A nanobody against a DUF2846 domain-containing protein

The starting design was a nanobody (VHH) that sat against the strands and nearby loops of a DUF2846 domain-containing protein from Gammaproteobacteria. All structures were model-generated, and all binding effects were predicted from them rather than measured. Numbering runs sequentially along each chain, without an antibody scheme.

Target sequence: MTPKHYSLILALTGLISSCALPPIPSPTDNTAIIKLYAQPGRSLMADKLDYNWVNDGRYFEVTEGEHRLSLIFQYDATETTGLFSNNSSNITCIITLNAHFEPNKIYTLEARPLINRSQLLLTHNNQTKVLDSSQVNSNCMPY

Starting nanobody: QVQLQESGGGLVQPGGSLRLSCAASGTIFKLIYMGWYRQAPGKERELVASIFFFRPPDYAESVEGRFTISRDNVKNTLYLQMNSLKPEDTAMYYCRDRFGGSWGQGTQVTVSS

In silico complex, binder last:
């Protein structure tokens, strides 16, 4: 039998109001979902889809066809450039991707830093490829 | 953890102006990508202006040319200058780090003759 501590547990649970994020939508016959990933300590978020702000930075939801995705990628350059600097250098990149997407699919985009730019890896059906530089533009700046 | 406090709202006539302030406590790193949002009664919150440190500010079409977002890194403060206000600008206004975070209490703007 479970312990009879409901009076204390109910008081504590009544003080915590959860505002959980909704689940990321599933793809449909008309849409694809593009999930975003960055290694721990880094951040990748959706910025704009076809020049319009997105409401949820965790993913893109796109129709079939060509789309322009804008992303913001943050990472700590201290891990990649040098250990003797007293200044922690967080790098922020705007990354744009032009790509064709098919409906009923889940894609994952991962960003990784390069010198003065970023690369994107696209995963679909457990196959990962590095996206070509002709599809991807990045502009990185310390902040 | 960054804390944000909105202020500067009030009651104003159509065509009037208000300047909203968003005071931040914490590191300046948290002000890299900031936005002003608004929520009218019965509607979802919408982003009306955003500022990202190495590109021009962006605005919703409904406020472009009338609203100006800016920041003061010395004071750790984000601003929204609202000119030529219209009744449809009536809403609770919030500032927020676009990378996420909790919503503050907001500041009410009411445009009414």
């Amino acid at each position: 039998m479970t312990p009879k501590h409901y009076s204390l547990i109910l008081a504590l649970t009544g003080l915590i109001s959860s505002c959980a994020l909704p689940p990321i939508p599933s793809p449909t016959d008309n849409t694809a979902i593009i999930k975003l990933y960055a290694q721990p300590g880094r951040s990748l978020m959706a910025d704009k889809l076809d020049y319009n702000w997105v409401n949820d930075g965790r993913y893109f939801e796109v129709t079939e066809g060509e789309h322009r995705l804008s992303l913001i990628f943050q990472y700590d350059a201290t891990e990649t450039t040098g250990l003797f600097s007293n200044n922690s250098s967080n790098i922020t990149c705007i990354i744009t991707l032009n790509a064709h997407f098919e409906p009923n699919k889940i894609y994952t985009l991962e960003a990784r830093p390069l010198i003065n730019r970023s690369q994107l890896l696209l995963t679909h059906n457990n196959q990962t490829k590095v996206l070509d530089s002709s599809q991807v533009n990045s502009n990185c700046m310390p902040y | 953890q960054v804390q944000l406090q909105e202020s500067g709202g009030g009651l104003v006539q159509p065509g009037g102006s208000l300047r909203l302030s968003c005071a931040a406590s914490g590191t300046i790193f948290k002000l890299i990508y900031m936005g002003w949002y608004r929520q009218a009664p019965g509607k979802e919150r919408e982003l009306v202006a955003s500022i990202f440190f190495f590109r021009p500010p962006d605005y919703a079409e409904s406020v472009e040319g009338r609203f100006t977002i800016s920041r003061d890194n010395v004071k750790n403060t984000l601003y929204l200058q609202m000119n030529s206000l219209k009744p449809e600008d009536t809403a609770m206004y919030y500032c927020r780090d676009r990378f996420g975070g909790s919503w503050g209490q907001g500041t009410q703007v009411t445009v009414s003759s």

The binder's CDR2 residues Phe52, Phe53 and Phe54 covered a largely nonpolar target patch of Ile72, Thr92, Ile94, Met141 and Tyr143. Its Tyr33 (CDR1) hydrogen-bonded to target Asp47, while its Arg55 and Asp58 (CDR2) formed salt bridges with target Asp47 and Lys48, respectively. Binder Leu47, Ser50 and Asp58 rested against target Trp53, and Phe99 (CDR3) against target Met45, Ile72 and Gln74. Each mutant carried replacements in the binder and was compared with the parent, the best design up to that point.

Mutant 1. The Ile28Leu variant was predicted to engage the target about as strongly as the parent did. Ile28, in CDR1, had only grazed target Tyr143, and leucine found no lasting partner. Neighbouring binder Phe29 lost contact with target Asn90, so this edge of the interface apparently contributed little. The parent was retained.

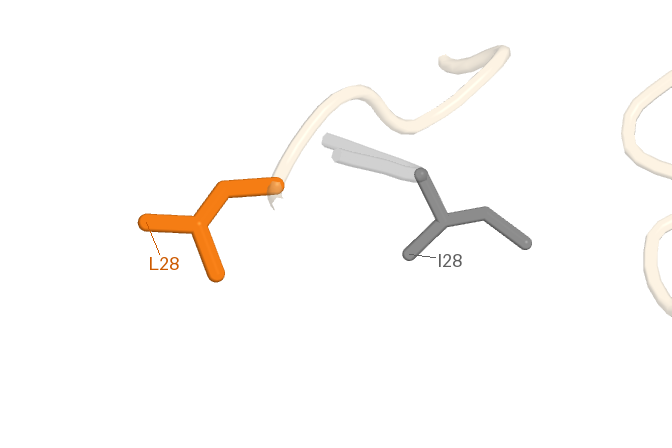
Ile28Leu, with the old binder laid onto the new pose and no target residue near enough to draw; close-ups show old side chains in gray, new ones in orange and target residues in blue. Here and below, any dashes link polar atoms that lie close in one sampled model; only those that persist from model to model count as bonds in the text.

Mutant 2. With Phe53Trp and Asp58Gly in CDR2, predicted recognition of the target deteriorated. Phe53 had lain against target Thr92, Met141 and Tyr143, where tryptophan would need more room. Glycine removed the carboxylate that paired with target Lys48. The mutant could not be placed reliably, either replacement could have been responsible, and neither was kept.

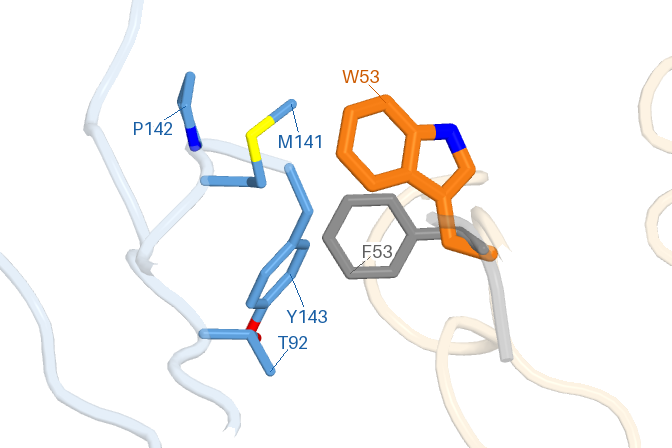
Phe53Trp with target Thr92, Met141, Pro142 and Tyr143.

Mutant 3. Our calculations indicated that Tyr33Phe with Arg55Gly disfavored complex formation. Both original side chains had bonded to target Asp47. Phenylalanine lacks the hydroxyl and glycine the charge, so the aspartate may have been left without a partner. The binding geometry was uncertain, and the pair was dropped.

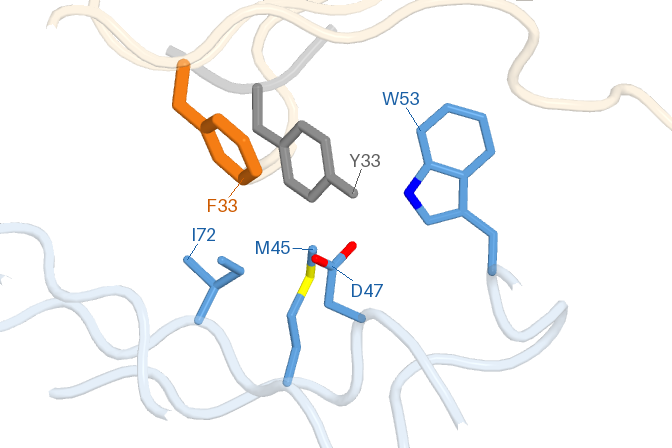
Tyr33Phe with target Met45, Asp47, Trp53 and Ile72.

Mutant 4. The variant carrying Ile28Leu and Tyr33Glu was predicted to engage the target less strongly than the parent did. Since Ile28Leu alone had been neutral, Tyr33Glu was the likely cause. No dependable model emerged, but glutamate would exchange a hydrogen-bond donor for a negative charge beside target Asp47 and give up the ring against target Ile72. The parent stayed.

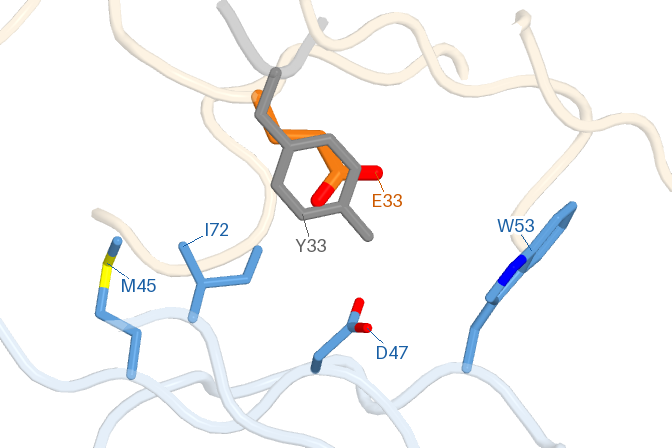
Tyr33Glu with target Met45, Asp47, Trp53 and Ile72.

Mutant 5. Once Tyr33Gln and Phe52Gln were made, computed recognition declined. Both binder rings had leaned on target Ile72, and Phe52 also on target Thr92 and Ile94. Flexible, polar amides would probably cover this greasy surface poorly, although the unresolved pose left that untested. Both replacements were discarded.

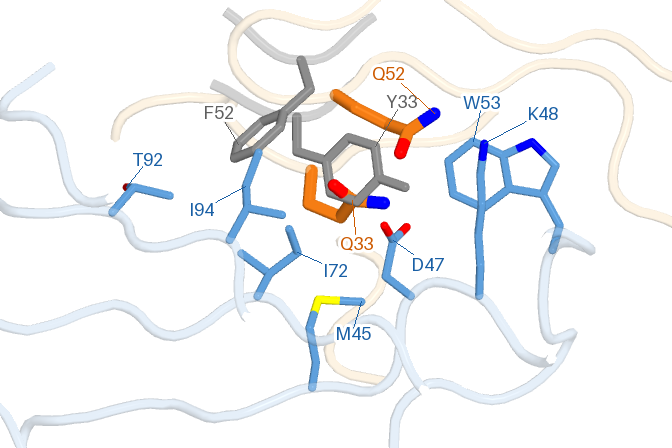
Tyr33Gln and Phe52Gln with target Met45, Asp47, Lys48, Trp53, Ile72, Thr92 and Ile94.

Mutant 6. Calculations indicated that Phe52Ile with Tyr59Asn, both in CDR2, favored complex formation. Ile52 kept the contacts with target Ile72 and Ile94 but gave up Thr92, which binder Ile32 now touched. Binder Lys30 gained a hydrogen bond to the backbone of target Tyr143, and binder Phe29 left target Asn90. Position 59 only brushed target Trp53 before and after. A smaller hydrophobe may have let the loops settle more closely, but neither replacement was tested alone. This mutant became the parent.

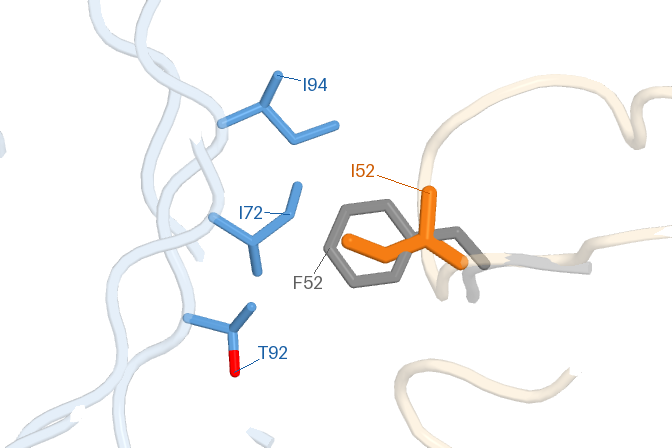
Phe52Ile with target Ile72, Thr92 and Ile94.

Mutant 7. The Lys30Ile and Phe54Trp variant was predicted to engage the target far less strongly than the parent did. Isoleucine could not reproduce the hydrogen bond from Lys30, in CDR1, to the backbone of target Tyr143. Tryptophan enlarged a ring already lodged against target Ile94, Asn139 and Met141. The modelling gave no trustworthy arrangement, and the two effects could not be separated. Neither replacement was kept.

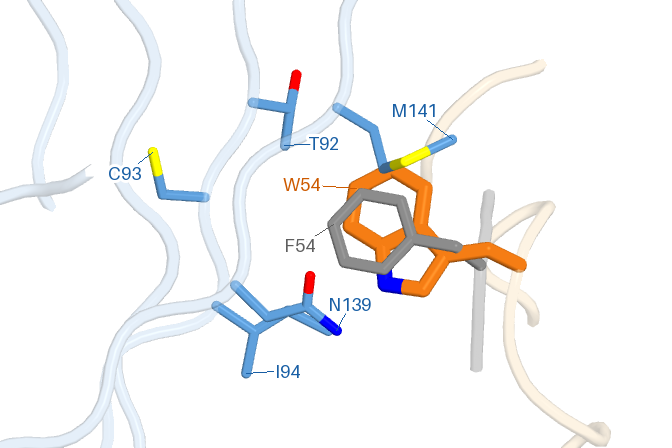
Phe54Trp with target Thr92, Cys93, Ile94, Asn139 and Met141.

Mutant 8. With Phe54Met and Asp58Phe, expected recognition deteriorated sharply. Methionine stayed hydrophobic but lacked the flat face that Phe54 had presented to target Ile94 and Met141. Phenylalanine at 58 could not form the salt bridge to target Lys48. Either loss might have mattered, the placement was doubtful, and the parent stood.

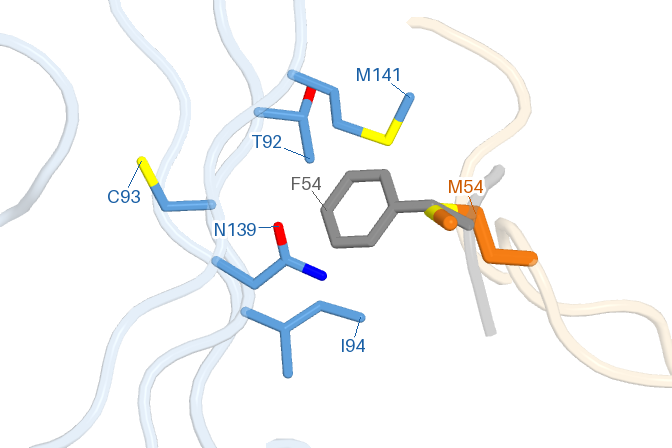
Phe54Met with target Thr92, Cys93, Ile94, Asn139 and Met141.

Mutant 9. Calculations indicated that Tyr33His strongly disfavored complex formation. In the parent, Tyr33 lay against target Met45 and Ile72 while hydrogen-bonding to Asp47. Histidine is shorter and more polar, and probably could not do both jobs, though its position remained uncertain. Phenylalanine, glutamate and glutamine likewise lacked that combination of ring and distant hydroxyl. Tyrosine was retained.

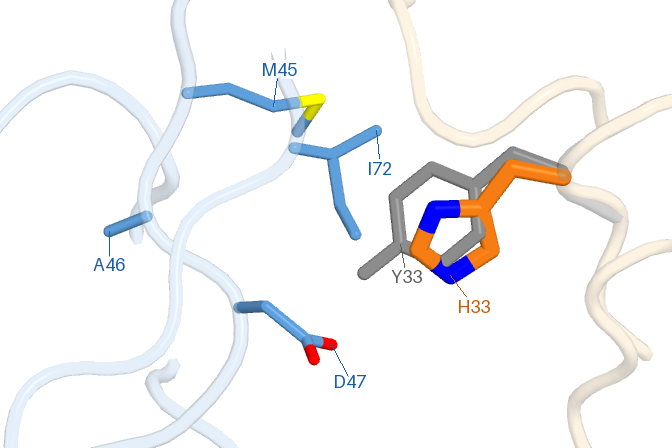
Tyr33His, laid onto the earlier design's pose, with target Met45, Ala46, Asp47 and Ile72.

Mutant 10. The Arg55Ala variant was predicted to engage the target far more strongly than the parent did. Arg55 had paired with target Asp47 and touched Ile94, but had also held its positive charge near target Lys48. Alanine merely skimmed Ile94. Binder Arg98, in CDR3, took up the salt bridge to Asp47, and binder Tyr33 added packing against that aspartate. Binder Phe53 reached target Pro142, while Lys30 lost its hydrogen bond. The gain plausibly came from relieving repulsion while keeping Asp47 paired. Glycine in mutant 3 had also removed the charge, but it was more flexible and came with the loss of the Tyr33 hydroxyl. Arg55Ala was carried into the new parent.

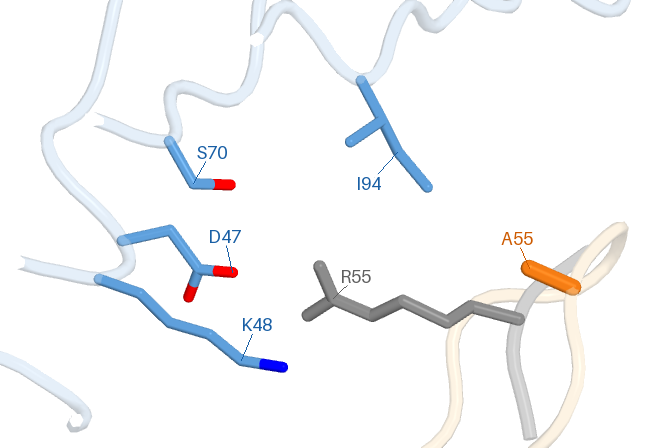
Arg55Ala with target Asp47, Lys48, Ser70 and Ile94.

Mutant 11. When Phe99Tyr was made in CDR3, predicted recognition fell steeply. Tyrosine kept the contacts with target Met45, Ile72 and Gln74 and added Ser43, but binder Tyr33 lost its packing against target Met45 and Asp47. The added hydroxyl may have disturbed the neighbouring ring's fit, so a new contact did not guarantee a better interface. Phe99 was kept.

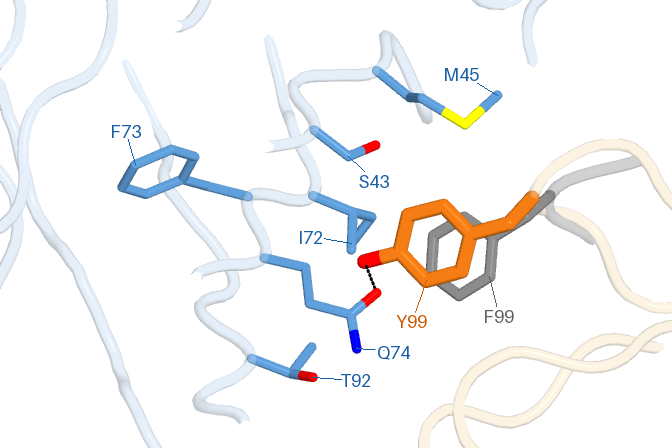
Phe99Tyr with target Ser43, Met45, Ile72, Phe73, Gln74 and Thr92.

Mutant 12. Calculations indicated that Phe54Tyr with Asp58Trp heavily disfavored complex formation. Tyrosine added a hydroxyl to a ring that had nestled among target Thr92, Ile94, Asn139 and Met141, and tryptophan removed the charge facing target Lys48. No convincing complex emerged, and the loss could not be assigned to either replacement. The parent was unchanged.

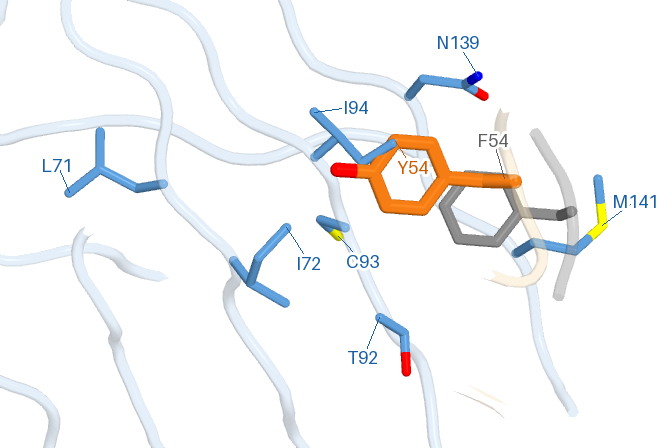
Phe54Tyr, laid onto the earlier design's pose, with target Leu71, Ile72, Thr92, Cys93, Ile94, Asn139 and Met141.

Mutant 13. The Ser50Arg variant was predicted to engage the target much less strongly than the parent did. Ser50, in CDR2, had rested against target Trp53. Arginine kept that contact and formed a salt bridge with target Asp47, but came close to target Lys48, and binder Tyr33 lost its packing on Asp47. As with Arg55, repulsion and crowding seemed to outweigh the ion pair. Serine stayed.

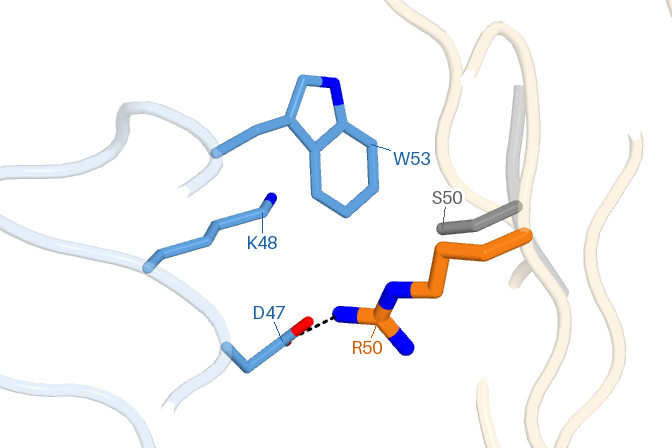
Ser50Arg with target Asp47, Lys48 and Trp53.

Mutant 14. With Asp58Tyr, computed recognition deteriorated greatly. Asp58 had paired with target Lys48 and lain against target Trp53. The mutant's orientation was unclear, but this lone replacement suggested that a ring could not stand in for the negative charge, in keeping with the earlier glycine, phenylalanine and tryptophan mutants. Aspartate was retained.

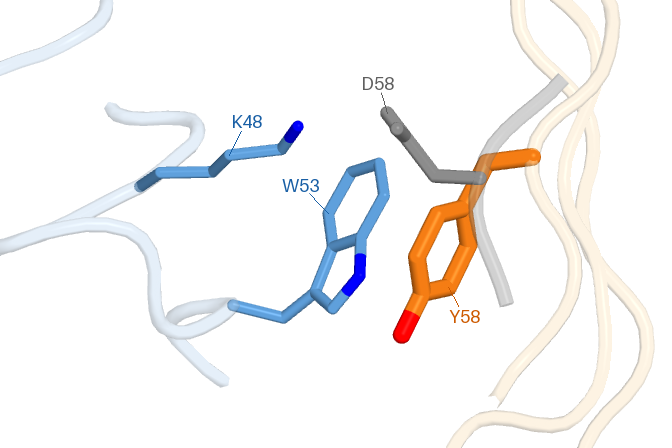
Asp58Tyr with target Lys48 and Trp53.

Mutant 15. Calculations indicated that Ala55Phe with Phe99Thr strongly disfavored complex formation. Phe55 reached beyond target Ile94 to Asn139, Cys140 and Met141, while binder Phe53 lost target Met141 and Pro142. Thr99 hydrogen-bonded to target Gln74 but abandoned Met45 and Ile72, and binder Tyr33 lost its packing on target Asp47. Crowding at 55, lost hydrophobic cover at 99, or both could explain the result. Neither replacement was kept.

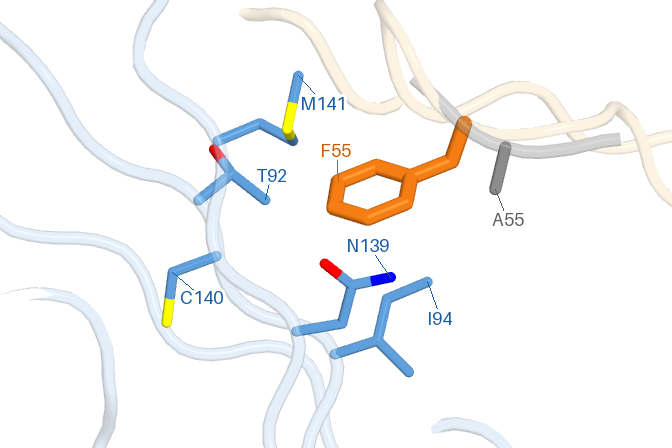
Ala55Phe with target Thr92, Ile94, Asn139, Cys140 and Met141.

The best design overall was mutant 10, which carried Phe52Ile, Arg55Ala and Tyr59Asn. Its interface was modelled with confidence, and it was predicted to bind far better than the starting nanobody.

Final nanobody: QVQLQESGGGLVQPGGSLRLSCAASGTIFKLIYMGWYRQAPGKERELVASIIFFAPPDNAESVEGRFTISRDNVKNTLYLQMNSLKPEDTAMYYCRDRFGGSWGQGTQVTVSS

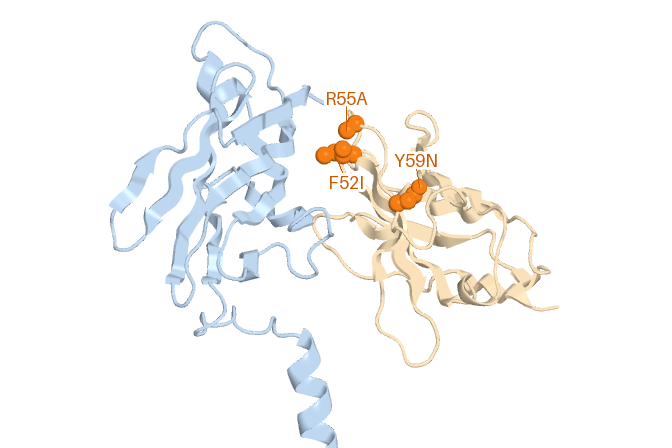
The final complex, with the target in pale blue, the binder in pale orange and side chains that differ from the start as orange spheres.

For this target, the predictions favored close hydrophobic cover beside carefully matched charges. On the binder, they favored tyrosine at 33, to lie against target Met45 and Ile72 and bond to Asp47, and phenylalanine at 99 beside it. A compact hydrophobe at 52 suited target Ile72 and Ile94. Phenylalanines at 53 and 54 covered the region around target Met141, although alternatives there were only tested alongside other replacements. Binder Lys30 and Ile32 flanked target Tyr143, and binder Leu47 and Ser50 supported target Trp53.

At the charged target pair, the predictions favored binder Asp58 for Lys48 and binder Arg98 for Asp47, with small, uncharged side chains at 50 and 55. They argued against placing a positive charge near target Lys48 or a negative one near target Asp47, removing the binder's acid at 58, and adding contacts that unsettled binder Tyr33.